# Designing a minibinder against a VbhA domain protein

The target is an antitoxin VbhA domain-containing protein from Nocardiaceae.

Target sequence: MTVEHLPEWTDIPAASDRINDLMRQDTALINEAARLLDAGHYTDDTVDQLQDIWAESIDVEAKLTKARAPELDWLHRT

Starting binder sequence: MSESEKEEISERLKELIQLLLGYMRSFDSSSASEKSRKIRRSLLKALIIVIEKPNKGDITPDEIDEVPEYYEEVIKSQ

In silico complex, binder last:
């Protein structure tokens, strides 16, 4: 049987590692933002840093969507 | 606006920031679901807006009260 609708066998573990790494990256971004907010110095520079973190979190989520598309297709096959 | 009113707004703003920060941290798991990641990212955006308004002198007492009500409802609906 050919595995035409599944990622290649060697790709499944790498995709899971990438998904986990991206999820950790997003959590690290949120924790960095929390640290900045806890510092209590709400300058324009801090606002700019927080906006950059927010934008990067959006980019990480887009990467998560792309990384999970093959995994979700695989899981929905019953 | 009197100095007493400015001090009260500043203290209420600090309380708002800490409340929203607490909400955001409640979703800091590296295994957070997609919905949880969206909520914490939205909370980060709200925090950026809240700290930006005091820097510009734009926040009103009604705005300080309305923001936590919104997120309390969003969190409860999850």
């Amino acid at each position: 049987m050919t595995v035409e609708h599944l990622p290649e066998w060697t790709d499944i573990p790498a995709a899971s590692d990438r998904i986990n790494d991206l999820m950790r990256q997003d959590t690290a971004l949120i924790n960095e933002a929390a640290r900045l907010l806890d510092a209590g110095h709400y300058t324009d520079d801090t606002v700019d840093q927080l906006q950059d973190i927010w934008a990067e979190s959006i980019d990480v989520e887009a990467k998560l969507t792309k990384a999970r598309a093959p995994e979700l297709d695989w899981l929905h096959r019953t | 606006m009197s100095e007493s009113e400015k001090e009260e707004i500043s203290e209420r703003l600090k309380e708002l920031i800490q409340l929203l920060l607490g909400y955001m941290r409640s979703f800091d798991s590296s295994s957070a679901s997609e919905k949880s990641r969206k909520i914490r990212r939205s909370l980060l955006k709200a925090l950026i807006i809240v700290i930006e308004k005091p820097n510009k002198g734009d926040i009103t007492p009604d705005e300080i009260d309305e923001v936590p009500e919104y997120y309390e409802e969003v969190i409860k609906s999850q």

All structures and outcomes here are model predictions, and none has been tested by experiment.

## The surface around target I30 and D26

Round 1 makes M24Y and S30P in the starting binder, the first parent sequence. Binder M24, in helix 1, rests on target I30 and A34, while loop residue S30 grazes target M23, R24 and T27. Where these substitutions are made, predicted affinity falls sharply, and the parent stays. Y24 hydrogen-bonds to the backbone of target I30, but binder positions 21, 24 and 25 all lose target A34, and binder S29 loses its backbone hydrogen bond to target T27. Either the bulky ring or the rigid proline could be displacing this stretch.

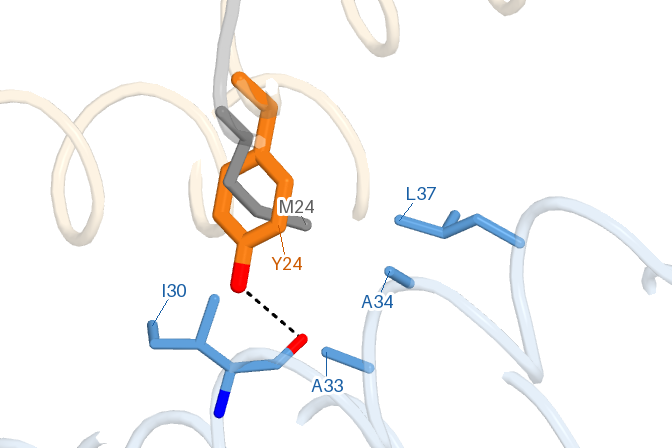
M24Y beside target I30, A33, A34 and L37, with the old side chain in gray, the new one in orange and target residues in blue. Only one of the repeated predictions is pictured each time, with dashes for its possible hydrogen bonds; the discussion ignores those that don't recur across predictions.

Round 2 pairs M24Y with E34P, replacing a helix 2 glutamate that lies near the like-charged target E61. In terms of predicted binding, the pair is a step backward from the parent sequence. Y24 again reaches target I30 without A34, and binder S29 and R40 let go of target T27. The repeat suggests that tyrosine fits this patch less well than flexible methionine, although a proline accompanies it both times.

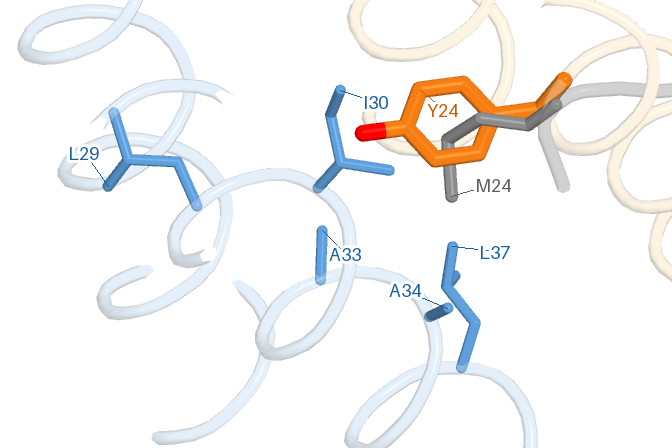
M24Y among target L29, I30, A33, A34 and L37.

Round 3 makes D28K and R41M. Binder D28 only brushes target T27 and N31. Binder R41, in helix 2, forms salt bridges with target D26 and E61, hydrogen-bonds to target S57 and lies against target I58. Per the model, the pair probably impairs recognition severely. M41 keeps the packing and a backbone hydrogen bond to target W54, while K28 finds no lasting partner. The likely cost is that neutral methionine cannot pair with the target's acids.

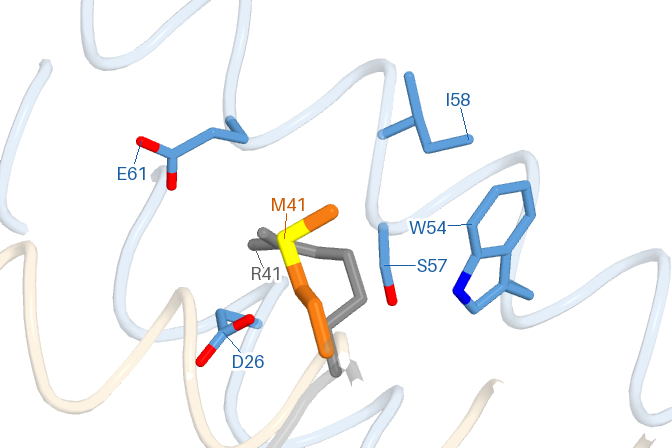
R41M with target D26, W54, S57, I58 and E61.

Round 4 makes R40I and K56A in helix 2. Binder R40 pairs with target D26, hydrogen-bonds to target T27 and leans on target I30, whereas K56 has no regular contact. Taken together, the substitutions appear to disfavor predicted binding strongly. The model cannot place this variant reliably, so there are no new contacts to read. Losing the polar bonds of R40 is a plausible cause.

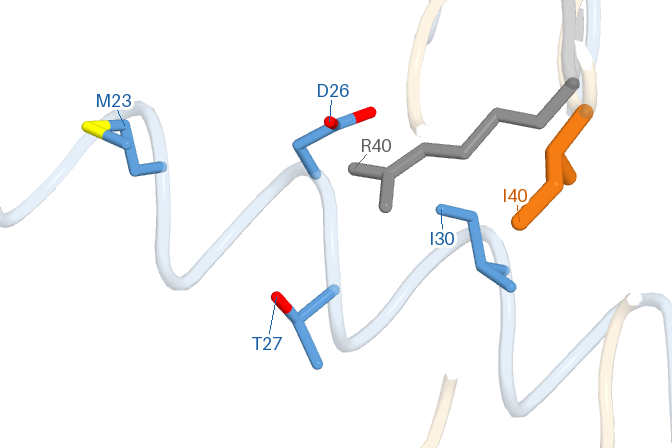
R40I with target M23, D26, T27 and I30.

## The charged flanks at target D38 and E61

Round 5 makes R25M and D28E in helix 1. Binder R25 lies on target A34 and forms a salt bridge with target D38, while D28 skims target T27 and N31. The model classifies this mutant as affinity-reducing. M25 settles against target I30 and A34, E28 holds no contact, and binder R40 loses target T27. The added nonpolar packing apparently does not repay the lost polar interactions.

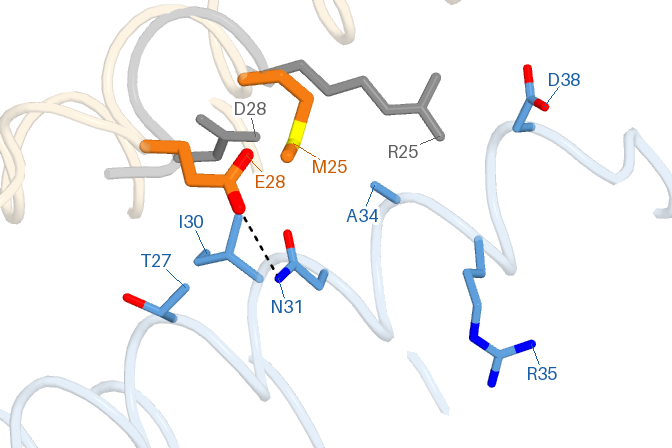
R25M and D28E near target T27, I30, N31, A34 and D38.

Round 6 makes R25A and E34D, changing the binder's partner for target D38 and its acid near target E61. With these substitutions, computed affinity drops steeply. A25 no longer engages the target. Binder D34 gains a salt bridge with target R68 but remains close to target E61. As in round 5, the loss may reflect removal of the positive charge facing target D38.

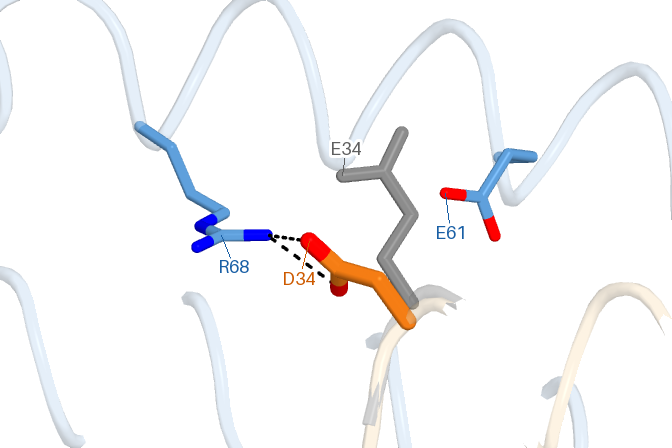
E34D near target E61 and R68.

Round 7 makes M24T and R37K. Binder M24 covers target I30 and A34. Binder R37, in helix 2, pairs with target E61 and touches target L64, close to the like-charged target R68. For predicted binding, this is a large step backward from the parent sequence. No dependable bound arrangement emerges, so contacts cannot explain the result. Threonine is short and suits helices poorly, and lysine lacks arginine's broad hydrogen-bonding head, so either could contribute.

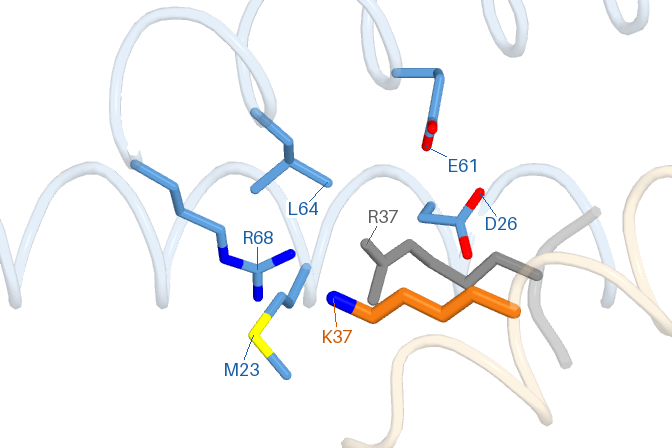
R37K with target M23, D26, E61, L64 and R68.

Round 8 makes Q18H and K56R. Binder Q18, in helix 1, scarcely reaches target D38, and K56 has no stable partner. Per the model, the pair probably leaves recognition intact, and the parent is retained. Neither new side chain engages the target, which suggests that these positions lie outside the working interface.

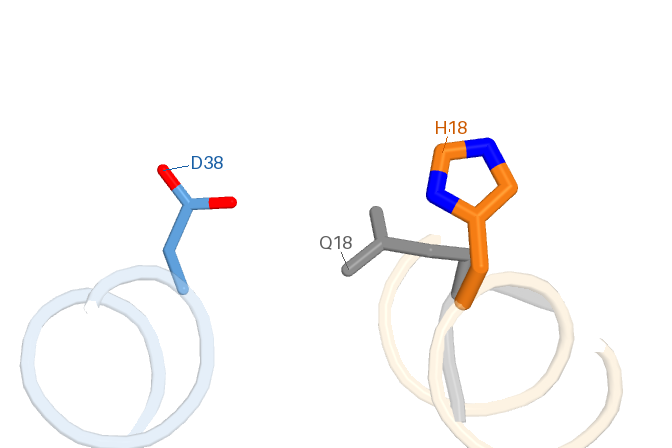
Q18H near target D38.

## Binder helix 1 and the end of helix 2

Round 9 makes K14P in helix 1 and P54A toward the end of helix 2. Neither original residue is in sustained contact with the target. As a pair, they appear to favor binding in the model, and both enter the parent sequence. The new residues also stay off the target, but binder I48 gains packing against target W54 and binder E52 hydrogen-bonds to target Q51, while binder I51 loses target L37. The effect seems indirect. Removing a proline might regularize helix 2, or adding one might shift helix 1, and this round cannot separate the two.

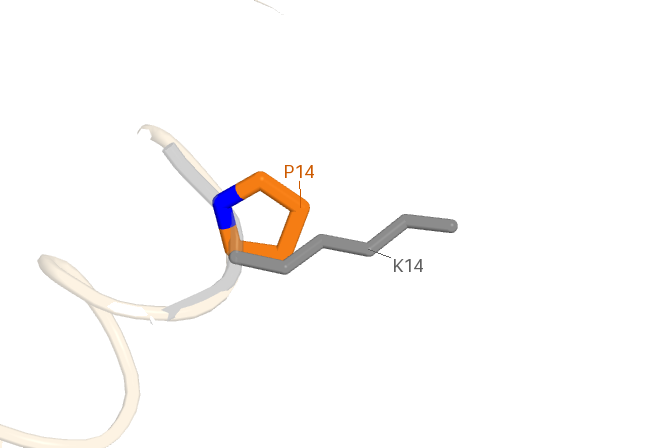
K14P, with no target residue near enough to be drawn.

Round 10 makes R25K and D28A. In the new parent, binder R25 pairs with target D38, and D28 lightly touches target T27 and N31. The mutant's predicted class is affinity-enhancing, and both substitutions are carried forward. K25 keeps the salt bridge and also rests on target A34, binder M24 extends to target A33, and A28 makes only glancing contact. Lysine may preserve the useful charge with a better fit, while alanine favors a helix and removes an acid near the nonpolar target I30. Either could account for the gain.

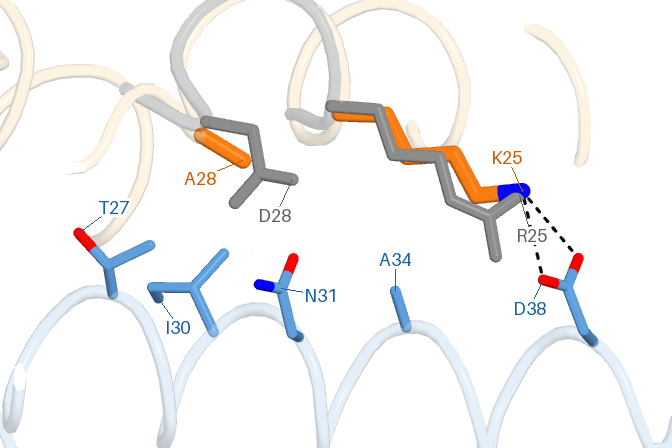
R25K and D28A with target T27, I30, N31, A34 and D38.

Round 11 makes L21H and K25W. Binder L21 sits against target A34 and L37, and K25 engages target A34 and D38. Where both are replaced, the binder's expected affinity falls a long way. H21 retains the packing and hydrogen-bonds to target D38, but W25 merely grazes target N31 and A34, and binder R41 loses its salt bridge with target D26. This again fits a preference for positive charge at position 25, though a polar histidine on nonpolar surface may add to the cost.

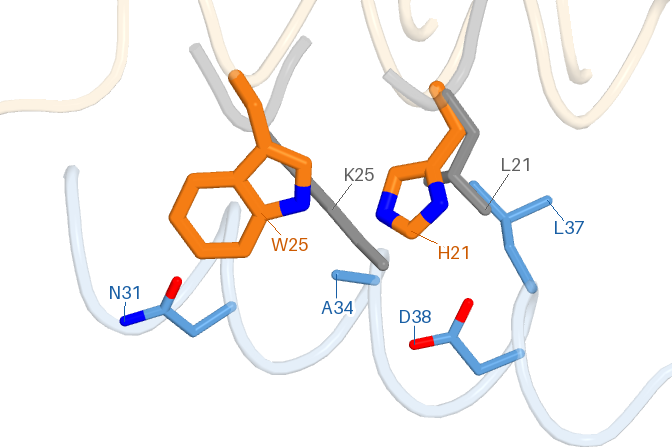
L21H and K25W with target N31, A34, L37 and D38.

## The binder loop and the arginines of helix 2

Round 12 makes S29A and R41G. Binder S29 has a backbone hydrogen bond to target T27, and R41 spans target D26, S57, I58 and E61. In terms of modelled binding, the pair is a step down from the parent sequence. A29 loses its contact, and G41 keeps only the backbone hydrogen bond to target W54. The missing salt bridges are a likely cause, and glycine may also loosen the helix.

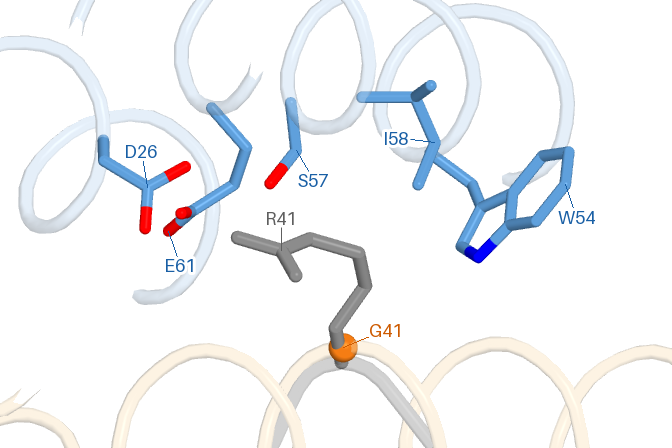
R41G with target D26, W54, S57, I58 and E61.

Round 13 makes S31E and R40I. Binder S31, in the loop, just reaches target M23, while R40 engages target D26, T27 and I30. Per the model, these substitutions probably impair recognition. I40 keeps only the contact with target I30, E31 has no steady partner, and binder M24, K25 and S29 each give up an interaction. Together with round 4, this suggests that nonpolar packing alone is not enough at position 40.

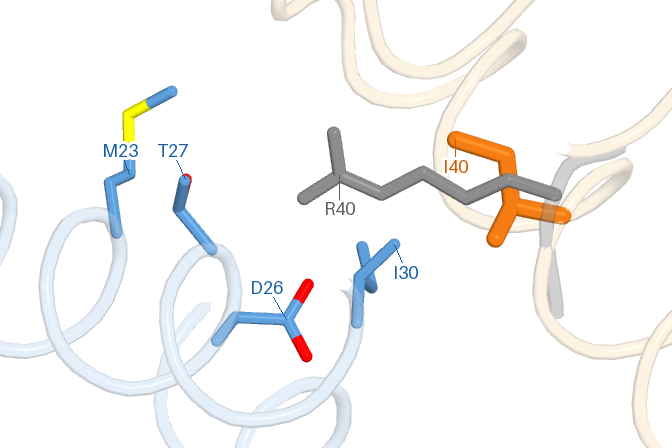
R40I beside target M23, D26, T27 and I30.

Round 14 makes R41Y and I51V. Binder R41 bridges target D26 and E61, and I51, farther along helix 2, touches target Y42. Taken together, they appear to disfavor binding heavily in the prediction. Y41 reaches both acids through hydrogen bonds but loses target I58, while V51 contacts target Y42 and V47. Since valine retains its packing, the likelier problem is that a neutral hydroxyl is a poor replacement for arginine's charge.

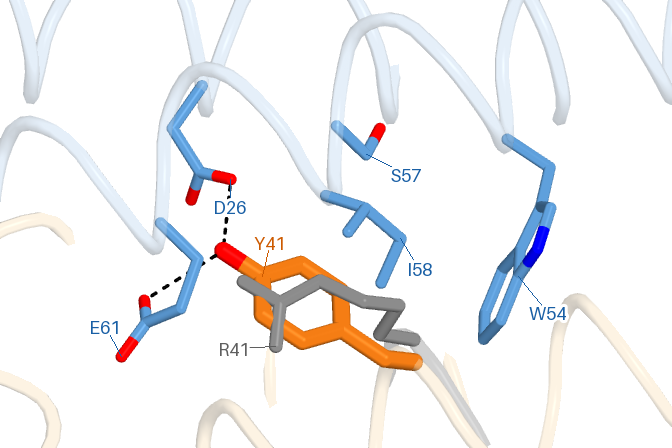
R41Y with target D26, W54, S57, I58 and E61.

Round 15 makes S30E and E34S. Binder S30 now lies against target T27, and E34 remains near target E61. The model classifies the mutant as affinity-neutral, and the parent stands. E30 touches target R24 and T27, and S34 removes the like-charge pairing. That repulsion may matter little, unless the two substitutions offset each other.

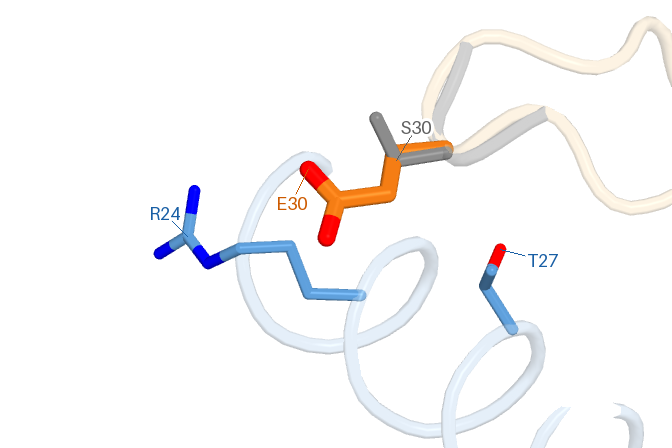
S30E beside target R24 and T27.

## The nonpolar contacts at target W54, Y42 and A34

Round 16 makes R40W and K45F. Binder R40 bonds to target D26 and T27 and touches target I30, while K45, in helix 2, lies along target W54. With this pair in place, predicted affinity declines sharply. F45 still meets target W54. W40 presses against target D26, I30 and S57 without the arginine's polar bonds, binder M24 loses target I30, and the loop loses target T27. A large aromatic group seems unable to stand in for the charge and may crowd its neighbors.

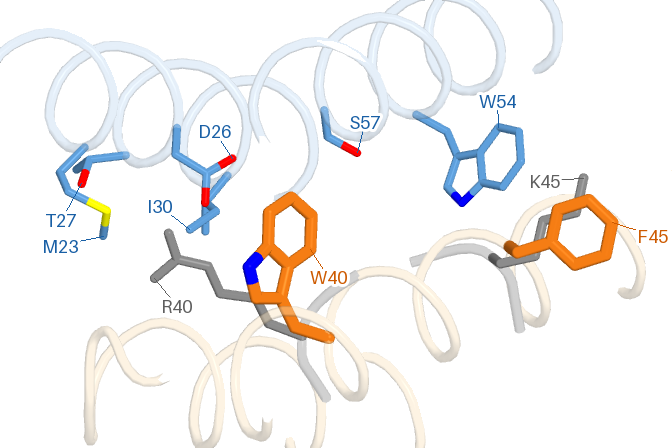
R40W and K45F with target D26, T27, I30, W54 and S57.

Round 17 makes I17E and K45V. Binder I17, in helix 1, rests on target Y42, and K45 on target W54. For computed binding, the pair is a major step backward from the parent sequence. The model finds no trustworthy placement, so any explanation is tentative. Glutamate puts a charge where a nonpolar side chain meets an aromatic ring, and short, branched valine may lack lysine's reach.

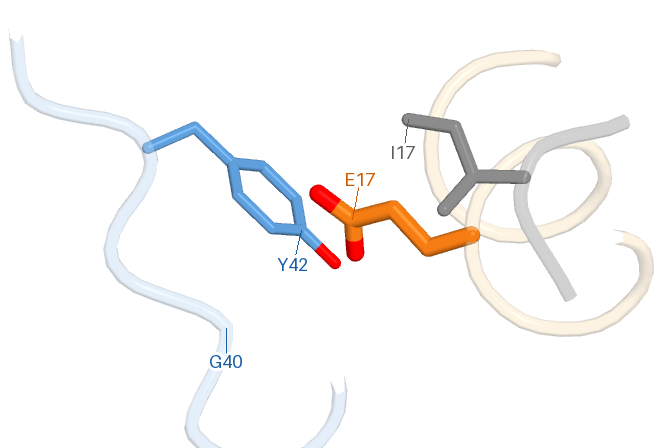
I17E overlaid on the parent's pose, with target G40 and Y42.

Round 18 makes M24T and E52Q. Binder M24 covers target I30, A33 and A34, while E52, in helix 2, touches target V47 and hydrogen-bonds to target Q51. Per the model, the pair probably weakens recognition. T24 reaches only target I30, Q52 keeps target V47 but loses the hydrogen bond, and the loop again releases target T27. Threonine is probably too short to cover the patch, although the lost hydrogen bond may also count.

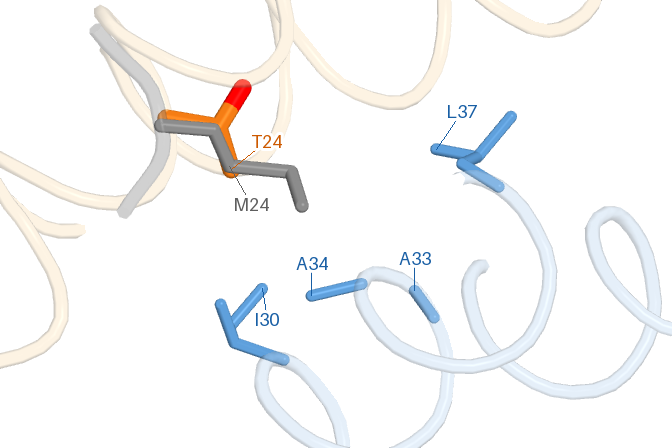
M24T with target I30, A33, A34 and L37.

## The whole interface

The best design is the one from round 10, carrying K14P, R25K, D28A and P54A. It is predicted to bind far better than the starting binder, and its interface is modelled with confidence.

Final binder sequence: MSESEKEEISERLPELIQLLLGYMKSFASSSASEKSRKIRRSLLKALIIVIEKANKGDITPDEIDEVPEYYEEVIKSQ

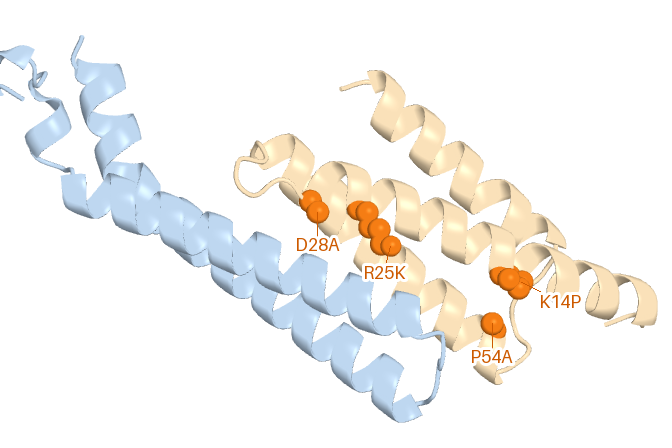
The final complex, with the target in pale blue, the binder in pale orange and side chains that differ from the start as orange spheres.

The predictions favor a binder that covers the target's nonpolar helical surface and meets the flanking acids with positive charges. Every round changes two residues, so preferences at single positions are inferences. The most consistent are arginine at binder 40 for target D26 and T27, arginine at binder 41 between target D26 and E61, and a positive residue at binder 25 for target D38, which is lysine in the best design. Binder R37 also pairs with target E61, though its importance is less well established.

For packing, the predictions favor flexible methionine at binder 24 over target I30, A33 and A34, along with aliphatic side chains at binder 17 and 21. Binder L44, K45, I48 and I51 extend the contact across target W54, L50 and Y42, although L44 and I48 are never varied. Binder E52 and N55 add hydrogen bonds to target Q51 and the backbone of target Y42. Binder P14 with A54, and K25 with A28, are best kept as pairs, while binder positions 18, 30, 34 and 56 accept some polar replacements.

The predictions argue against removing the positive charge at binder 25, 40 or 41, even in exchange for more packing. They also disfavor the variants with tyrosine or threonine at 24, polar residues at 17 or 21, phenylalanine or valine at 45, and proline at 30 or 34. The backbone hydrogen bond between binder S29 and target T27 is worth preserving, since its loss repeatedly accompanies weaker predicted binding.